Mutating a minibinder against a Mucorales cyclin domain protein

The target was a cyclin N-terminal domain-containing protein from Mucorales: MMMVTETTSPTLTFRSSPEPLLSYMVSNIDDLVQCSKERRYYQHMLLPELPIFIKLVYQKCRLTPTVLVIGLIYLERLKRNLPDQAQGEYDTPYKLFLAAMIVATKYIEDYASHAVSIYRIVSPLYTSRELNEMERSFLGVLKFDLYVDISEMDKFVEEHQESLELELMSMV

The starting design was a minibinder of 75 residues: SESYREALRDLVREIRDVMREYPGDEEGYRELERAVYLLEFFLIFIKPPGPGDEELLREMKRVAREGREFLRRNR

Modelled complex:
């Protein structure tokens, strides 16, 4: 079933399945920073594999394809501001995903309140203070450049529409 | 290690002290602010540097030195 969202700006829907976009999110984050494979004890008990974690947050927080794509655009911008030699810890991909989703959700007017749901869903792993610090530093590295215009969204869709099974809608 | 993280926290503190008294233009201030956010990003998301990562630490110290030079010149 296709999910349809309505806003005053362009929105994305899935043609048939969220799985291609979710898989792309996983691979994009894995390529962003090389990360340790070592898990700490609590990570083993509380932290599912990254694809499962991303799908869980997507489902529980009712994220949209528009939020996911905006998050991907922010992660691409972030990568341009990182030194080539930076390495992550085991949970760095999870933190990057969460920061991107919190920022994307808060800066799309219709979904600002959904950021609270992200905090609640991940509270066993990260405190609100930790999530706020992730958000602040993420925003800062992006230089608070959060605007994504129609042409940038169109470009993403043109490059990825078939492989990610996305459709672009315009609503008034 | 923890000594690396303490060095980063100390460097962030030093740059913030420079920013508090920074008399220069808005762009110079924003460069210092971006450096602070980058260092904080490393504290949160990035593994402490091992052998071969000294370039990152050197860059952080350069930003602090430049900030103090800005303060002296723009008093």
């Amino acid at each position: 079933m296709m999910m349809v969202t309505e806003t005053t700006s362009p929105t994305l829907t899935f043609r048939s399945s969220p799985e291609p976009l979710l898989s792309y999110m996983v691979s994009n984050i894995d390529d962003l920073v090389q990360c340790s494979k070592e898990r700490r004890y609590y990570q083993h008990m509380l932290l599912p594999e990254l694809p499962i974690f991303i799908k869980l947050v997507y489902q529980k927080c009712r994220l949209t394809p528009t939020v996911l794509v905006i998050g991907l655009i922010y992660l691409e911008r972030l990568k341009r501001n990182l030194p080539d030699q930076a390495q992550g810890e085991y949970d760095t991909p999870y933190k990057l995903f969460l920061a991107a989703m919190i920022v994307a959700t808060k800066y799309i007017e219709d979904y600002a309140s959904h950021a609270v749901s992200i905090y609640r869903i991940v509270s066993p792993l990260y405190t609100s203070r930790e999530l706020n610090e992730m958000e602040r530093s993420f925003l800062g590295v992006l230089k608070f450049d959060l605007y994504v215009d129609i042409s940038e969204m169109d470009k993403f869709v043109e490059e990825h529409q078939e492989s990610l099974e996305l459709e672009l809608m315009s609503m008034v | 290690s923890e000594s690396y993280r303490e060095a980063l926290r100390d460097l962030v503190r030093e740059i913030r002290d420079v920013m508090r008294e920074y008399p220069g233009d808005e762009e110079g201030y924003r460069e210092l602010e971006r450096a602070v956010y980058l260092l904080e990003f490393f504290l949160i998301f990035i593994k402490p540097p091992g052998p071969g990562d000294e370039e990152l630490l050197r860059e952080m110290k350069r930003v602090a030195r430049e900030g103090r030079e800005f303060l002296r010149r723009n008093r």

The site on the target combined a hydrophobic patch among helices, including Leu78, Leu96, Met134, Phe138 and Val141, with a loop running from Leu82 to Glu89. The binder approached it with its second helix and the loop that followed. Every structure here, and every gain, loss or tie in binding, was computed rather than measured. Each step mutated the best design so far, called the reference, and was compared with it.

The first step was R34F, in the binder's second helix, where Arg34 lay against the target's Lys143. The binder bearing R34F was predicted to stick far better than the starting design and became the reference. Phe34 kept the Lys143 contact and also reached the target's Val141, while the binder's Phe41 and Phe42 picked up the target's Phe138 and Ala86, respectively. The ring probably helped by covering nonpolar surface and by removing a positive charge beside a lysine.

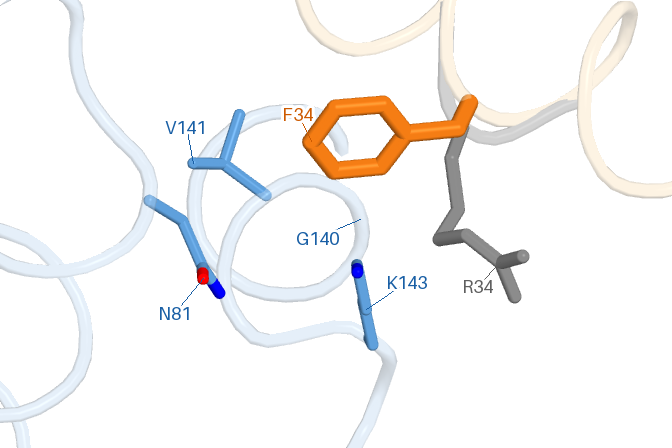
R34F near the target's Val141 and Lys143, with the old side chain in gray, the new one in orange and target residues in blue. The close-ups each come from a single predicted structure, whose polar contacts are dashed; some don't hold up in repeat predictions, and the text doesn't count them.

Next came I46L, in the binder's loop, where Ile46 touched the target's Ala86 and Gln87. With this mutation the modelled complex was tighter, and it was carried forward. Leu46 touched the target's Val33 and Gln87, although the binder's Phe42 lost its contact with Ala86. Leucine branches farther from the backbone than isoleucine, which may have fitted this space better.

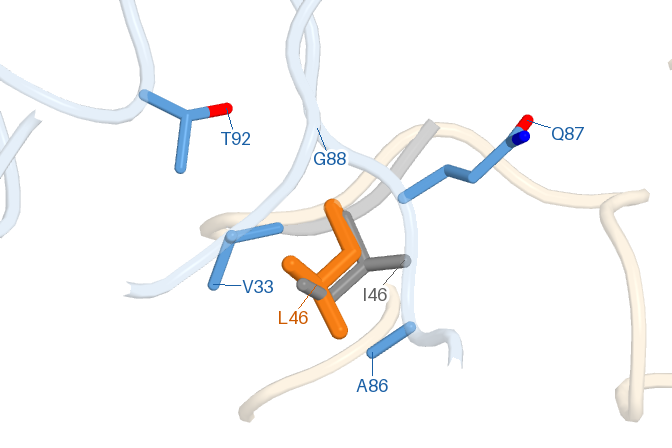
I46L near the target's Val33, Ala86 and Gln87.

L46E replaced that leucine, beside the target's Val33 and Gln87, with glutamate. Predicted affinity was severely compromised, and the reference stayed. The variant could not be placed reliably on the target, so its contacts were unknown. A charge may have been costly in this partly nonpolar spot.

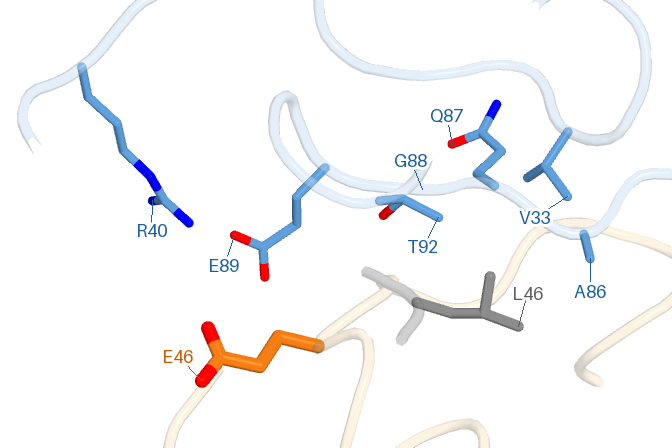
L46E overlaid on the reference pose, near the target's Val33, Gln87 and Glu89.

F41W changed a second-helix residue nestled among the target's Leu78, Leu82, Leu96, Ser137, Phe138 and Val141. The mutation greatly weakened computed binding and was dropped. No dependable bound arrangement emerged, but tryptophan's double ring was plausibly too large for a pocket that phenylalanine already filled.

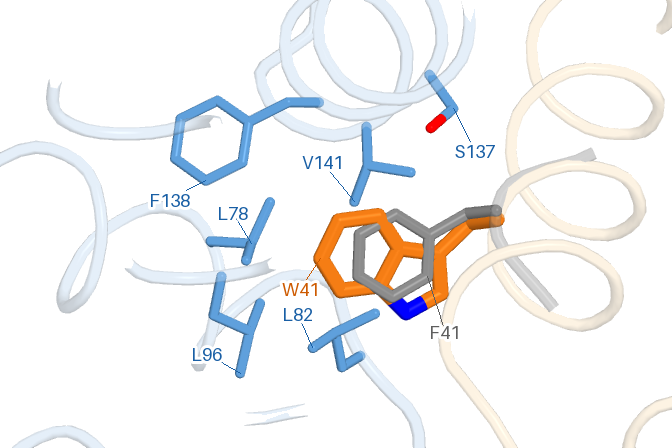
F41W among the target's Leu78, Leu82, Leu96 and Val141.

Y4N altered the binder's first helix, where Tyr4 made no lasting contact with the target. Predicted binding improved, and Y4N joined R34F and I46L in the reference. Asn4 made no lasting contact either. Elsewhere, the binder's Phe45 gained the target's Phe138, and the binder's Lys47 lost the target's Gly88. These small shifts did not clearly explain the gain.

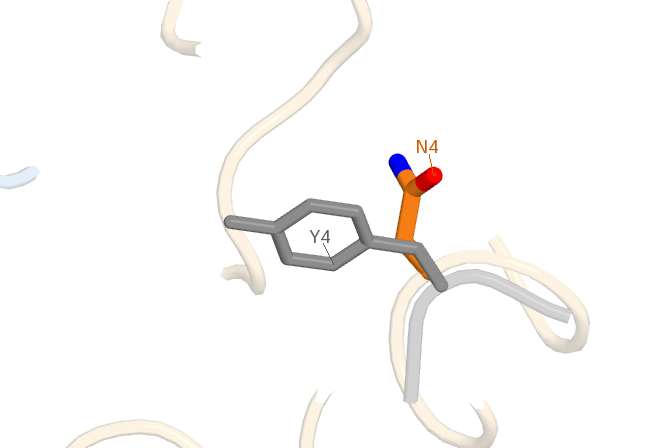
Y4N, with no target residue close enough to be drawn.

R5K changed the neighboring Arg5, which formed a salt bridge with the target's Glu89. This binder was expected to stick about as well as the reference, so arginine stayed. Lys5 had no persistent partner on the target, and the binder's Arg16 no longer sat close to the target's Arg136. Either the bridge was worth little, or easing that like-charge encounter offset its loss.

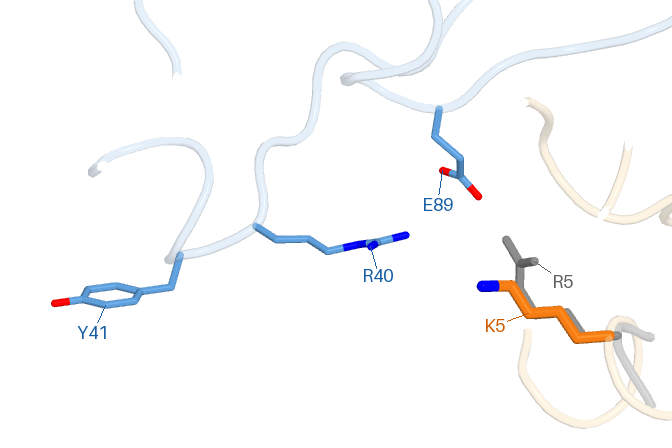
R5K near the target's Arg40, Tyr41 and Glu89.

L46V shortened the binder's Leu46, which in the current reference touched only the target's Gln87. With valine in place, the modelled complex was much weaker, and leucine was kept. Val46 still touched Gln87, while the binder's Phe41 lost the target's Phe138. Valine branches next to the backbone, like isoleucine, and has less reach, which may have unsettled the fit.

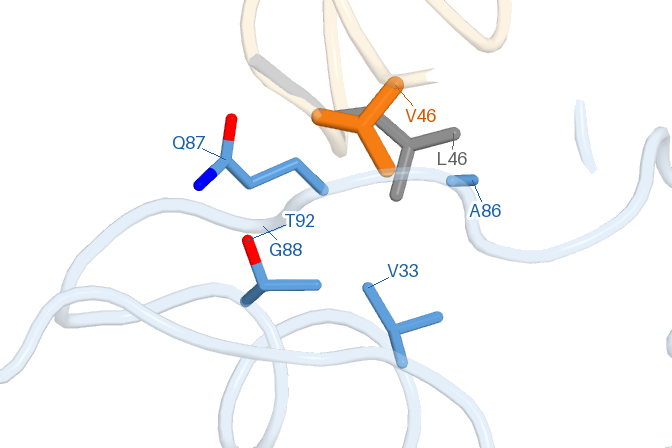
L46V near the target's Val33, Ala86 and Gln87.

Y37F removed the hydroxyl from the binder's Tyr37, a second-helix residue resting on the target's Gly140 and Phe144. Computed affinity was essentially unaltered, and the reference stood. Phe37 kept both contacts. The binder's Phe41 added a backbone hydrogen bond to the target's Ser137, and its Leu46 regained the target's Val33. The ring, more than the hydroxyl, apparently did the work at position 37.

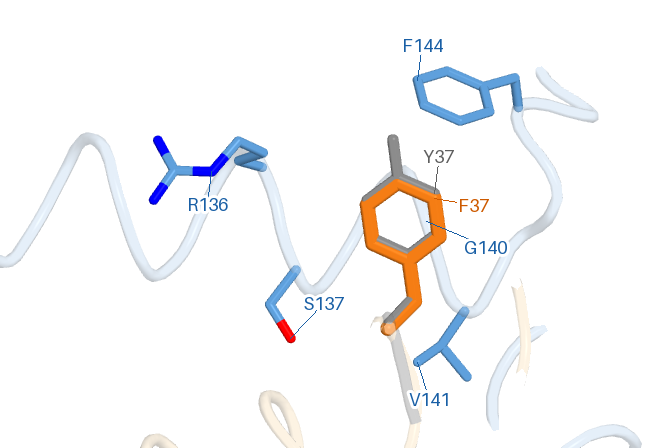
Y37F near the target's Arg136, Gly140 and Phe144.

K47A trimmed the binder's loop residue Lys47, which touched the target's Gln87 and Glu89 and shared a backbone-to-backbone hydrogen bond with Gln87. The mutation left predicted binding about the same and was not adopted. Ala47 preserved all those interactions, amid some reshuffling elsewhere. This position seemed to act mainly through its backbone, with little need for a long, charged side chain.

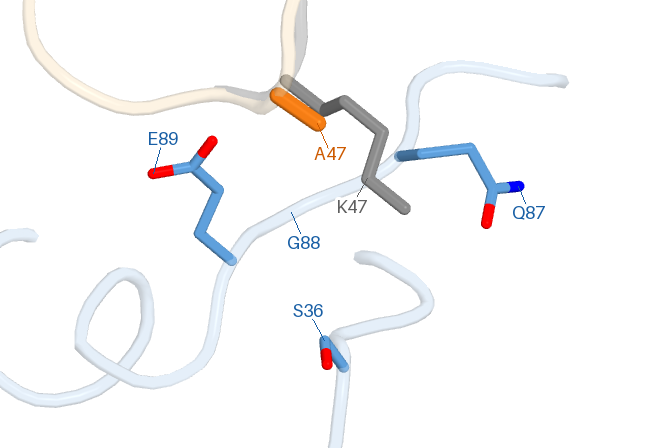
K47A near the target's Gln87, Gly88 and Glu89.

F45W enlarged Phe45, at the end of the binder's second helix. It sat against the target's Lys95, Leu96, Ala99, Met134 and Phe138, with a backbone hydrogen bond to Thr92. Modelled binding suffered badly, and phenylalanine stayed. Trp45 kept those partners and even hydrogen-bonded to the target's Ser137, but the binder's Phe41 lost Phe138 and its Ile44 lost Met134. The bigger ring probably made room for itself at its neighbors' expense.

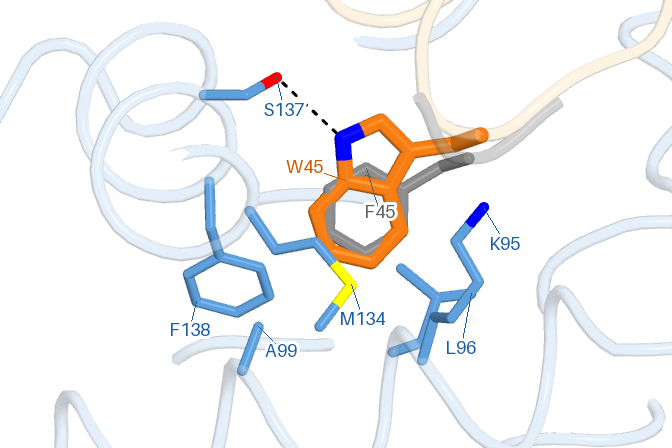
F45W among the target's Leu96, Met134, Ser137 and Phe138.

F34V put valine in place of the binder ring that covered the target's Val141 and Lys143. The resulting binder was predicted to stick less well than the reference and was set aside. Val34 held neither contact, and small gains in the binder's loop did not compensate. Being hydrophobic was apparently not enough here without the length to reach the target.

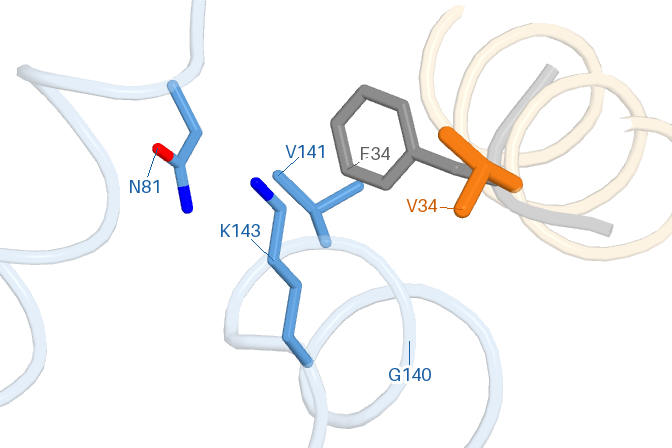
F34V near the target's Val141 and Lys143.

L46F brought a ring to the binder's loop, where leucine touched the target's Gln87. The computed complex was weaker, so the reference held. Phe46 spread across the target's Val33, Leu82, Ala86, Gln87, Gly88 and Thr92, but the binder's Phe45 lost the target's Phe138. Extra bulk in the loop may have disturbed more valuable packing next door.

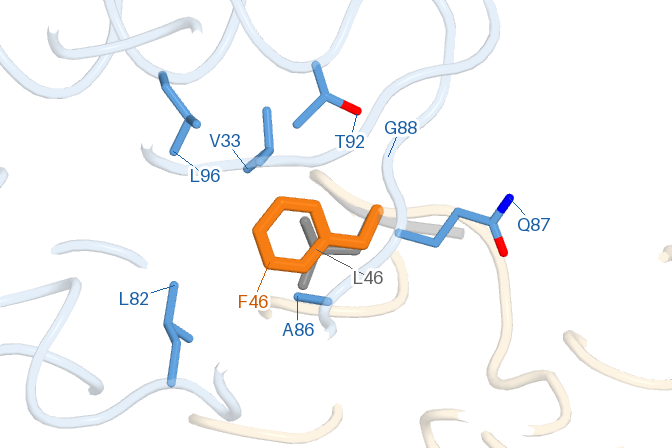
L46F near the target's Val33, Leu82, Gln87 and Thr92.

L46R exchanged the same leucine, next to the target's Gln87, for arginine. Expected affinity fell sharply, and the mutation was discarded. There was no trustworthy placement from which to read contacts. Since glutamate had also fared badly, the position seemed to disfavor charge of either sign.

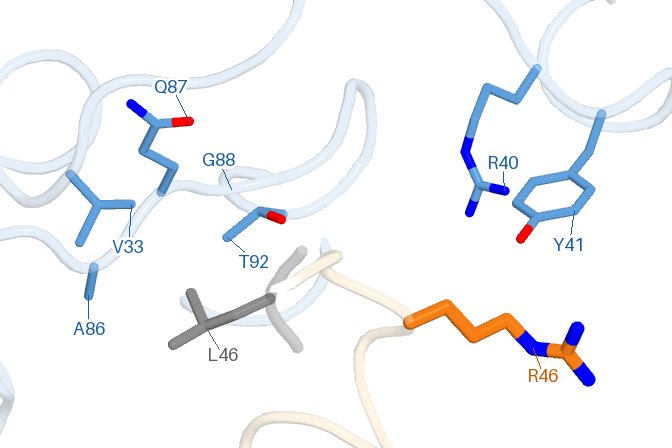
L46R overlaid on the reference pose, near the target's Val33, Arg40 and Gln87.

F41Y added a hydroxyl to the binder's Phe41, in the pocket lined by the target's Leu78, Leu82, Leu96, Ser137, Phe138 and Val141. It greatly weakened predicted binding and was not kept. Tyr41 still met the leucines and Val141 and made a backbone hydrogen bond to Ser137, but both it and the binder's Phe45 lost Phe138. As with tryptophan, the pocket seemed to resist a larger, more polar ring.

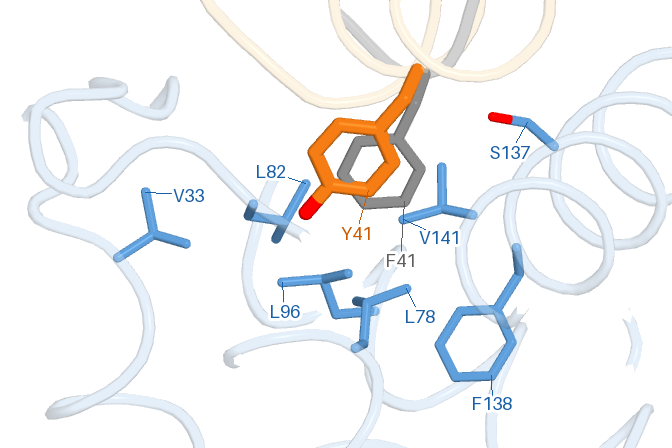
F41Y among the target's Leu78, Leu82, Leu96 and Phe138.

L46P swapped the binder leucine beside the target's Gln87 for proline. Computed binding suffered heavily, and leucine remained. The variant's position on the target was too uncertain to interpret. Proline restricts the backbone and lacks an amide hydrogen, so it may have distorted the loop.

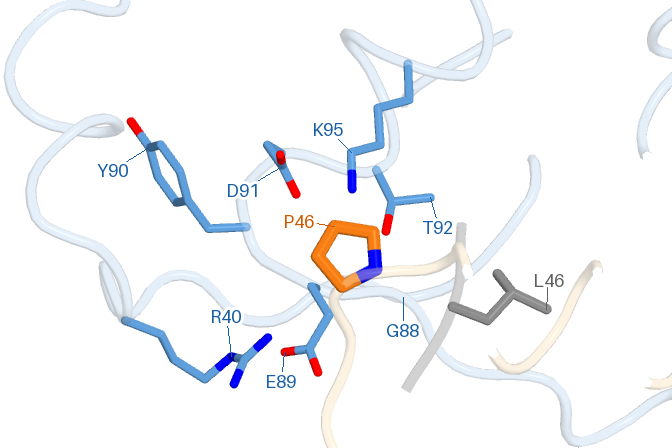
L46P overlaid on the reference pose, near the target's Gly88, Glu89 and Thr92.

The best design carried Y4N, R34F and I46L. It was predicted to bind far better than the starting design, with a confidently modelled interface.

Its sequence was: SESNREALRDLVREIRDVMREYPGDEEGYRELEFAVYLLEFFLIFLKPPGPGDEELLREMKRVAREGREFLRRNR

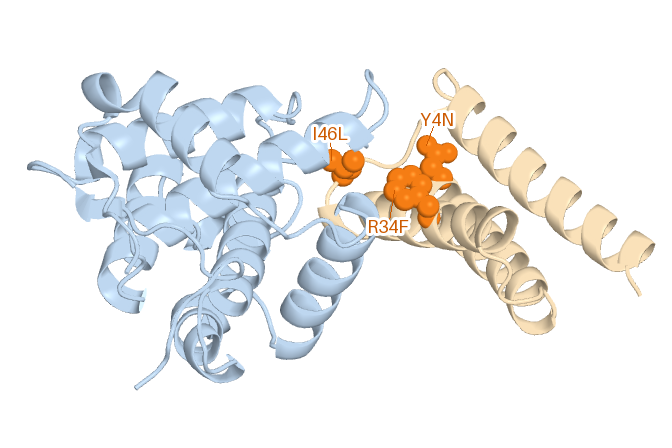
The final complex, with the target in pale blue, the binder in pale orange and the Y4N, R34F and I46L side chains as orange spheres.

For this target, the predictions favored an interface built on the binder's Phe41 and Phe45, seated in the hydrophobic patch. They also favored phenylalanine at position 34, long enough to reach the target's Val141, and leucine at position 46, uncharged and moderate in size. Either tyrosine or phenylalanine served at position 37, and either lysine or alanine at 47 kept the backbone bond to the target's Gln87. The salt bridge from position 5 appeared dispensable, while asparagine at position 4 helped for unclear reasons.

The predictions disfavored tryptophan at binder positions 41 and 45, tyrosine at 41, and arginine or valine at 34. At position 46 they went against charge, proline, aromatic bulk and branching next to the backbone. Touching more of the target was no guarantee of better predicted binding, particularly when neighboring binder residues lost their own hydrophobic contacts.